The target is a DUF2513 domain-containing protein.

Target sequence: MQRDFDLVVTILSELRNADAASLSQQDIEAAVAASMPDAPATAVMVHHLDILADAGLISMVAQNGQASQPHWRLTWKGHDALDQQDEDDEEPEDDD

Starting minibinder sequence: HHLSKAERRQREEDKRDRLFIMIDQALVENTLRQLAERDPGKAQRLLAEHEQVLREIESLSPREALRKMALNRDYVEALAAQ

All structures and binding effects here are computed rather than measured, and may be mistaken.

Problem: L27, on the binder's first helix, rests against target D54 and A55. Would the L27V variant be a stronger or a weaker candidate for binding?

Solution: Weaker, the prediction says, so the starting design remains the incumbent, the best so far. Valine reaches the same residues, so the contacts do not explain the loss. Its shorter, beta-branched side chain may fit less snugly or suit the helix less well.

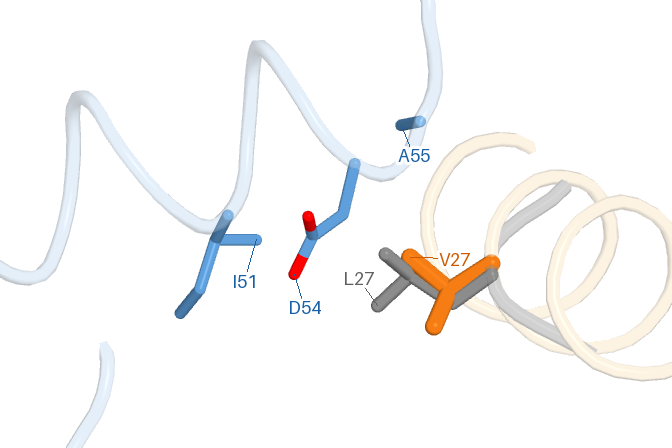
L27V beside target I51, D54 and A55, with the old side chain gray, the new one orange and target residues blue. Throughout, dashed lines are the polar contacts of just the one model drawn; the text goes by what most predictions agree on, which may be fewer bonds.

Problem: The next step again replaces the binder leucine lying against target D54 and A55. If we make L27M, do we lose affinity?

Solution: Yes, predicted affinity falls. Methionine keeps target D54 but lets go of A55. Since valine also falls short, leucine's shape probably matters as well as its hydrophobicity.

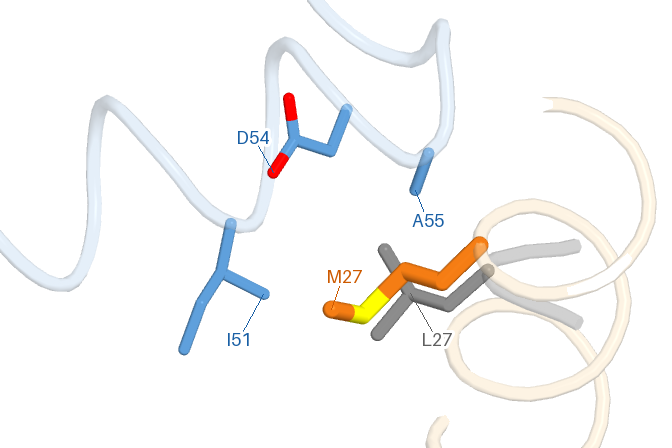
L27M with target I51, D54 and A55.

Problem: On the same helix, binder F20 contacts target R3 and F5, and binder D24 forms a salt bridge with that arginine. What happens to binding in the F20Y+D24E variant?

Solution: It is predicted to go down. The tyrosine only grazes target D4 and F5, the glutamate finds no lasting partner, and binder M22 loses target L57. Either substitution could be responsible.

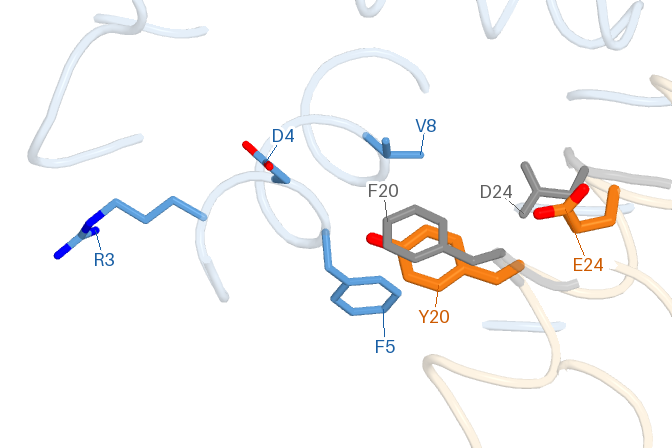
F20Y+D24E with target R3, D4, F5 and V8.

Problem: Binder D24 pairs with target R3, while binder L27 meets target D54 and A55. Does D24P+L27G make the binder stick better?

Solution: No, it makes predicted binding far worse, and the binder cannot be placed reliably on the target. Proline interrupts helical hydrogen bonding and glycine removes a packing side chain, so both the helix and its binding surface may suffer.

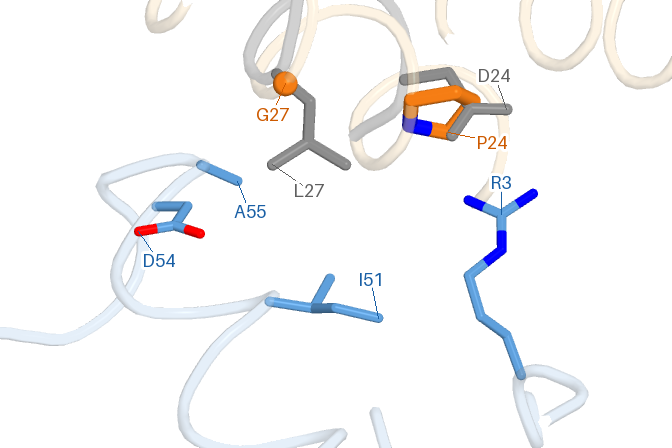
D24P+L27G laid onto the incumbent's pose, with target R3, I51, D54 and A55.

Problem: In the first helix, binder R11 hydrogen-bonds to the backbone of target D88, and binder M22 lies against target L57 and A81. Would R11K+M22R be a stronger or a weaker candidate?

Solution: Weaker, as modelled. The new arginine touches target Q84, hydrogen-bonds to Q85 and forms a salt bridge with D88. However, the lysine holds no stable contact, and binder I23 loses target L57. The polar gains apparently do not repay these losses.

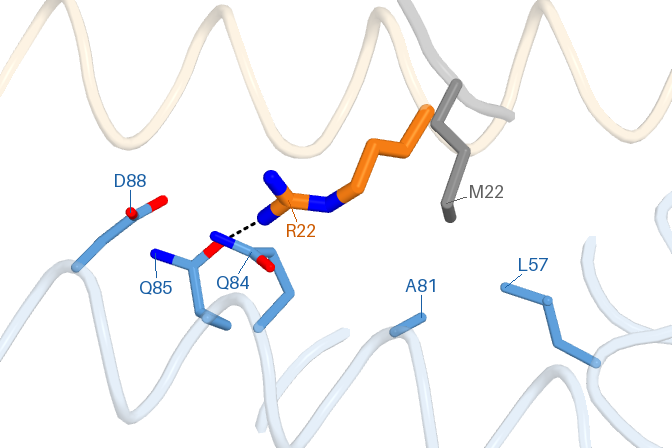
M22R with target L57, A81, Q84, Q85 and D88.

Problem: Binder A36 in the first helix and A78 in the third have no regular contact with the target. If we make A36R+A78E, do we lose affinity?

Solution: No, predicted affinity is about the same, probably because neither new side chain engages the target. The pair is not carried forward.

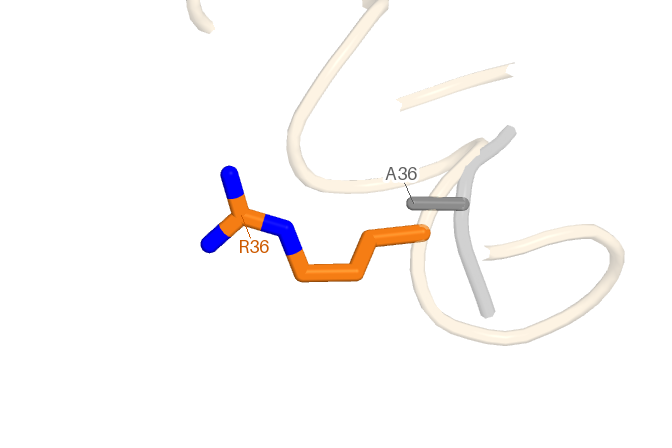
A36R, with no target residue near enough to draw.

Problem: Binder R16, in the first helix, leans on target F5. What happens to binding in the R16I variant?

Solution: It is expected to drop. Isoleucine still meets target F5, but binder L19 loses target Q85. Branching close to the backbone may shift how the helix sits.

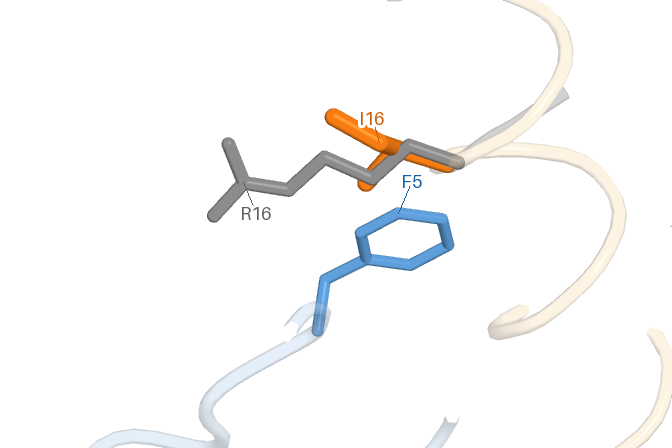
R16I with target F5.

Problem: Binder R16 touches target F5, and binder F20 touches target R3 and F5. In your view, does R16Q+F20W make the binder stick better?

Solution: Yes, it improves predicted binding and becomes the incumbent. Glutamine retains target F5, while tryptophan spans target R3, D4, F5 and V8. Binder K15 adds packing against target Q85, though binder R11 loses its hydrogen bond. The broader ring is a plausible cause, but this step does not separate the substitutions.

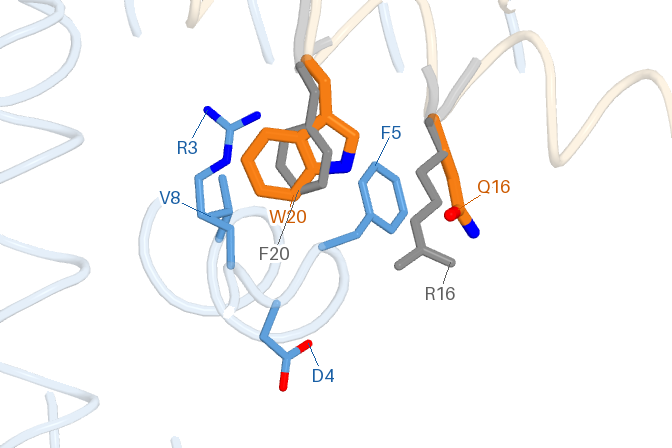
R16Q+F20W with target R3, D4, F5 and V8.

Problem: Farther along the first helix, binder N30 touches target D54 and hydrogen-bonds to its backbone. Would N30G be a stronger or a weaker candidate?

Solution: Weaker, by prediction. Glycine gives up both interactions, and binder M22 loses target L57. The missing amide and a more flexible helix could each contribute.

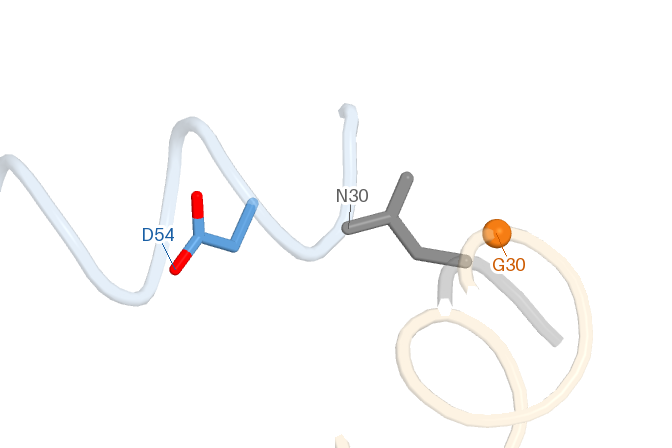
N30G with target D54.

Problem: Binder H2, in a loop at the start of the chain, contacts target D94, and binder N30 hydrogen-bonds to target D54. If we make H2K+N30Y, do we lose affinity?

Solution: Yes, computed affinity falls. Lysine has no lasting target contact, and tyrosine touches target D54 without the hydrogen bond. Either loss might matter.

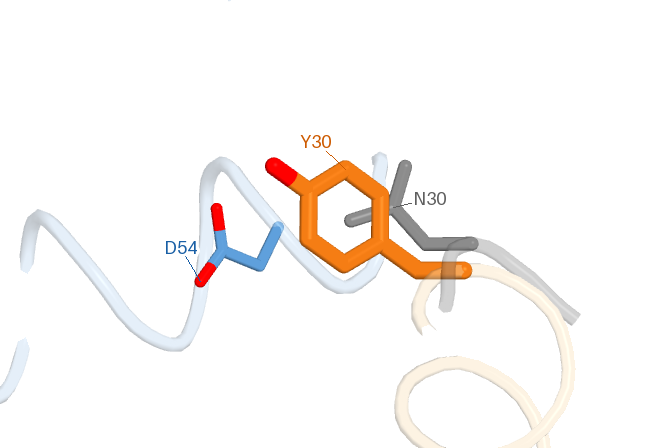
N30Y, from H2K+N30Y, with target D54.

Problem: This step changes only binder N30, the hydrogen-bonding partner of target D54. What happens to binding in the N30Y variant?

Solution: It is predicted to go down, so N30Y is a liability even alone. The ring rests on target D54, and binder R8 gains a salt bridge with target E91. Tyrosine and glycine both lose the backbone bond, suggesting that a compact polar side chain suits this spot.

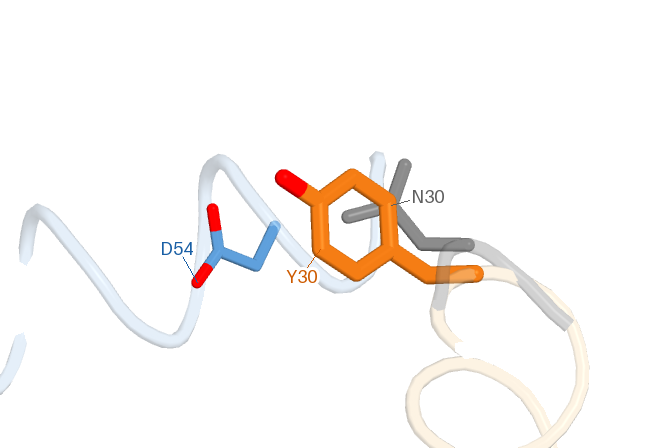
N30Y with target D54.

Problem: In the incumbent, binder R11 has no settled target partner, and binder D24 pairs with target R3. Does R11K+D24N make the binder stick better?

Solution: No, predicted binding stays roughly where it was, and the incumbent stands. Lysine brushes target D88, E90 and E91, while asparagine drops the salt bridge. Binder Q16 gains a hydrogen bond to target Q2, binder W20 trades target R3 for M1, and binder R73 no longer sits near the like charge of target R3. These changes may cancel out, or the bridge may contribute little.

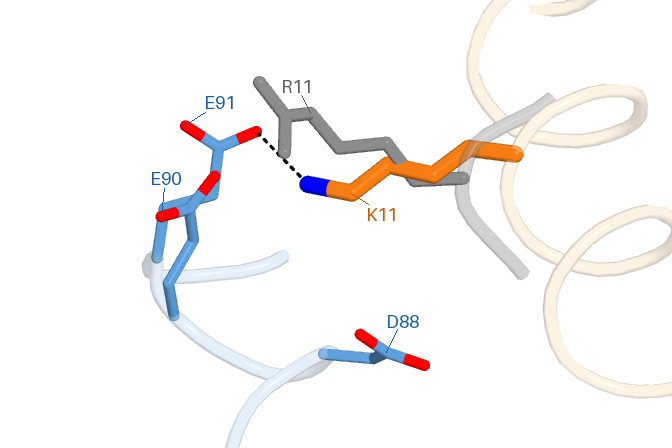
R11K with target D88, E90 and E91.

Problem: Binder Q16 lies against target F5. Would Q16Y be a stronger or a weaker candidate?

Solution: Far weaker, according to the prediction. Tyrosine contacts target F5 and V9 and hydrogen-bonds to D6, but binder W20 loses target D4 and binder M22 loses target L57. The bulky ring may win its own contacts at the expense of the wider fit.

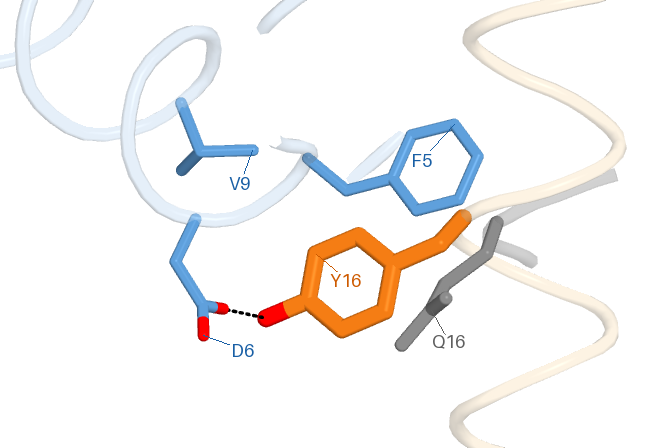
Q16Y with target F5, D6 and V9.

Problem: Binder L19, midway along the first helix, nestles against target F5 and Q85. If we make L19E, do we lose affinity?

Solution: Yes, predicted affinity falls sharply, and no dependable bound arrangement emerges. The likely cost is burying a charge in a largely hydrophobic patch on an already acidic target.

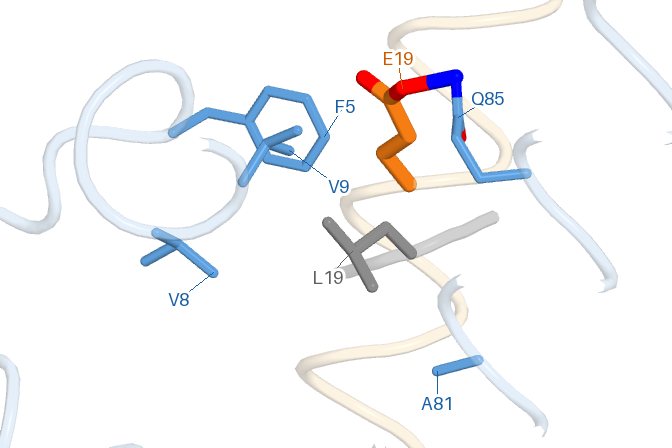
L19E with target F5, V8, V9, A81 and Q85.

Problem: This step returns to binder Q16, beside target F5. What happens to binding in the Q16I variant?

Solution: It is expected to decline. Isoleucine keeps target F5, while binder M22 loses target L57. Isoleucine now trails both arginine and glutamine, which suggests that the position prefers a flexible side chain with a polar tip.

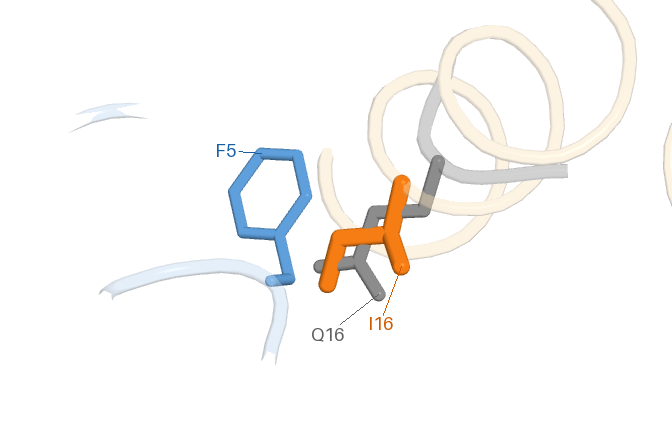
Q16I with target F5.

Problem: Binder W20 covers target R3, D4, F5 and V8, and binder R73, in the third helix, sits near the like-charged target R3. Does W20F+R73M make the binder stick better?

Solution: No, it makes modelled binding worse. Phenylalanine reaches only target R3 and F5, and methionine does not engage the target. Removing a repulsion would ordinarily help, so the smaller ring is the likelier cause, although neither substitution is tested alone.

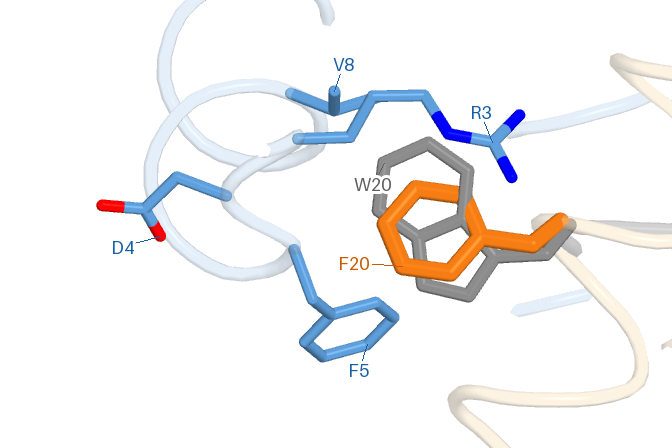
W20F with target R3, D4, F5 and V8.

Problem: Binder A26, in the first helix, sits against target A55. Would A26G be a stronger or a weaker candidate?

Solution: Stronger, as predicted, and A26G joins the incumbent. Glycine only skims target D54 and A55, but its neighbours rearrange. Binder R18 gains target Q84, binder M22 and I23 leave target L57 and gain target D80 and A55 respectively, and binder L19 loses target Q85. Removing the methyl group may let the helix settle differently, outweighing glycine's usual cost to helix stability.

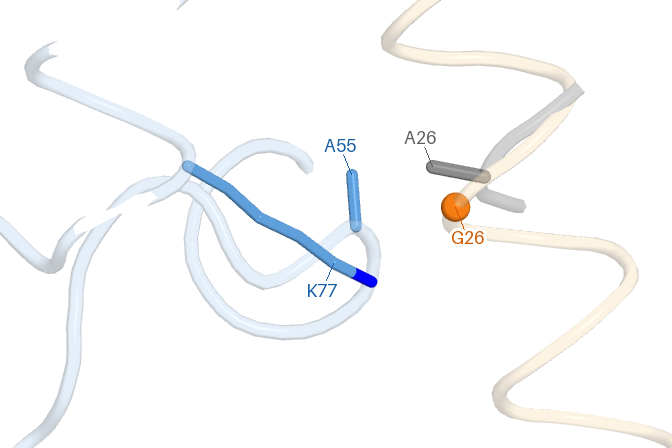
A26G with target A55 and K77.

Problem: Binder G26 makes only glancing contact with target D54 and A55. If we make G26F, do we lose affinity?

Solution: Yes, predicted affinity falls, and glycine stays. Phenylalanine reaches target A55, L57 and K77, but binder R18, M22 and I23 lose the contacts they gained with glycine, even as others form. The ring probably props the helix in a less favorable position.

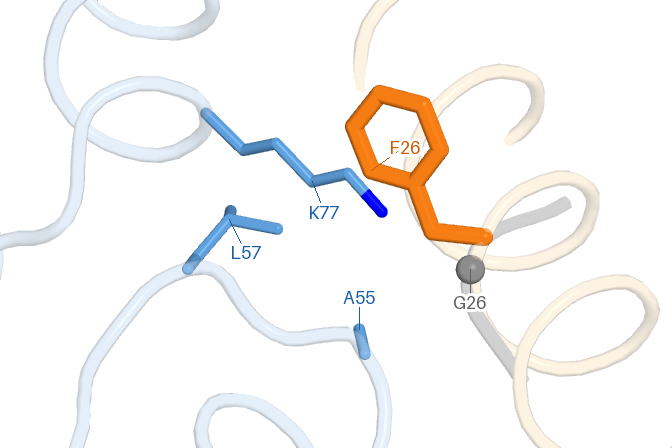
G26F with target A55, L57 and K77.

The best design in the series is R16Q+F20W+A26G. It is predicted to bind far better than the start, and its interface is modelled with confidence.

Final sequence: HHLSKAERRQREEDKQDRLWIMIDQGLVENTLRQLAERDPGKAQRLLAEHEQVLREIESLSPREALRKMALNRDYVEALAAQ

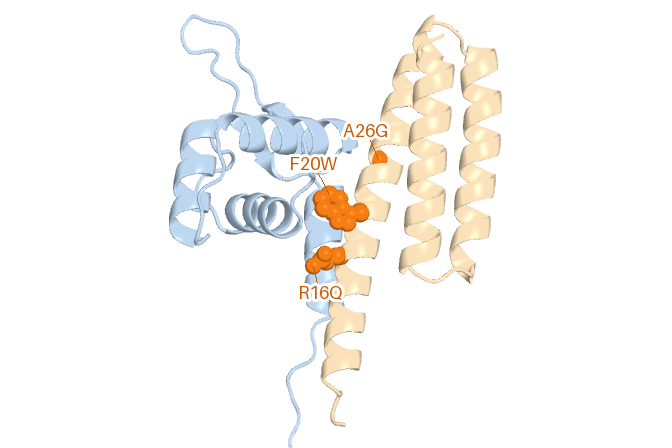
The final complex, with the target pale blue, the binder pale orange and the side chains that differ from the start as orange spheres.

For this target, the predictions favor an interface carried by one face of the binder's first helix. Around target F5, they prefer hydrophobic leucine at binder position 19, with flexible, polar glutamine at 16 alongside a broad tryptophan at 20. Near target D54 and A55, they prefer glycine at binder position 26, leucine at 27 and a compact asparagine at 30, although the final model shows that asparagine packing without its earlier hydrogen bond.

Binder M22 and I23 supply further packing, while binder K15 and R18 form salt bridges with target D89 and D88 respectively, though none of these is tested alone. The bridge from binder D24 to target R3 appears dispensable in at least one combination.

The predictions argue against a negative charge at binder position 19, isoleucine or tyrosine at 16, a bulky ring at 26 or 30, glycine at 30, and proline at 24 combined with glycine at 27. They favor side chains that let the whole helix sit well over those that merely add contacts of their own.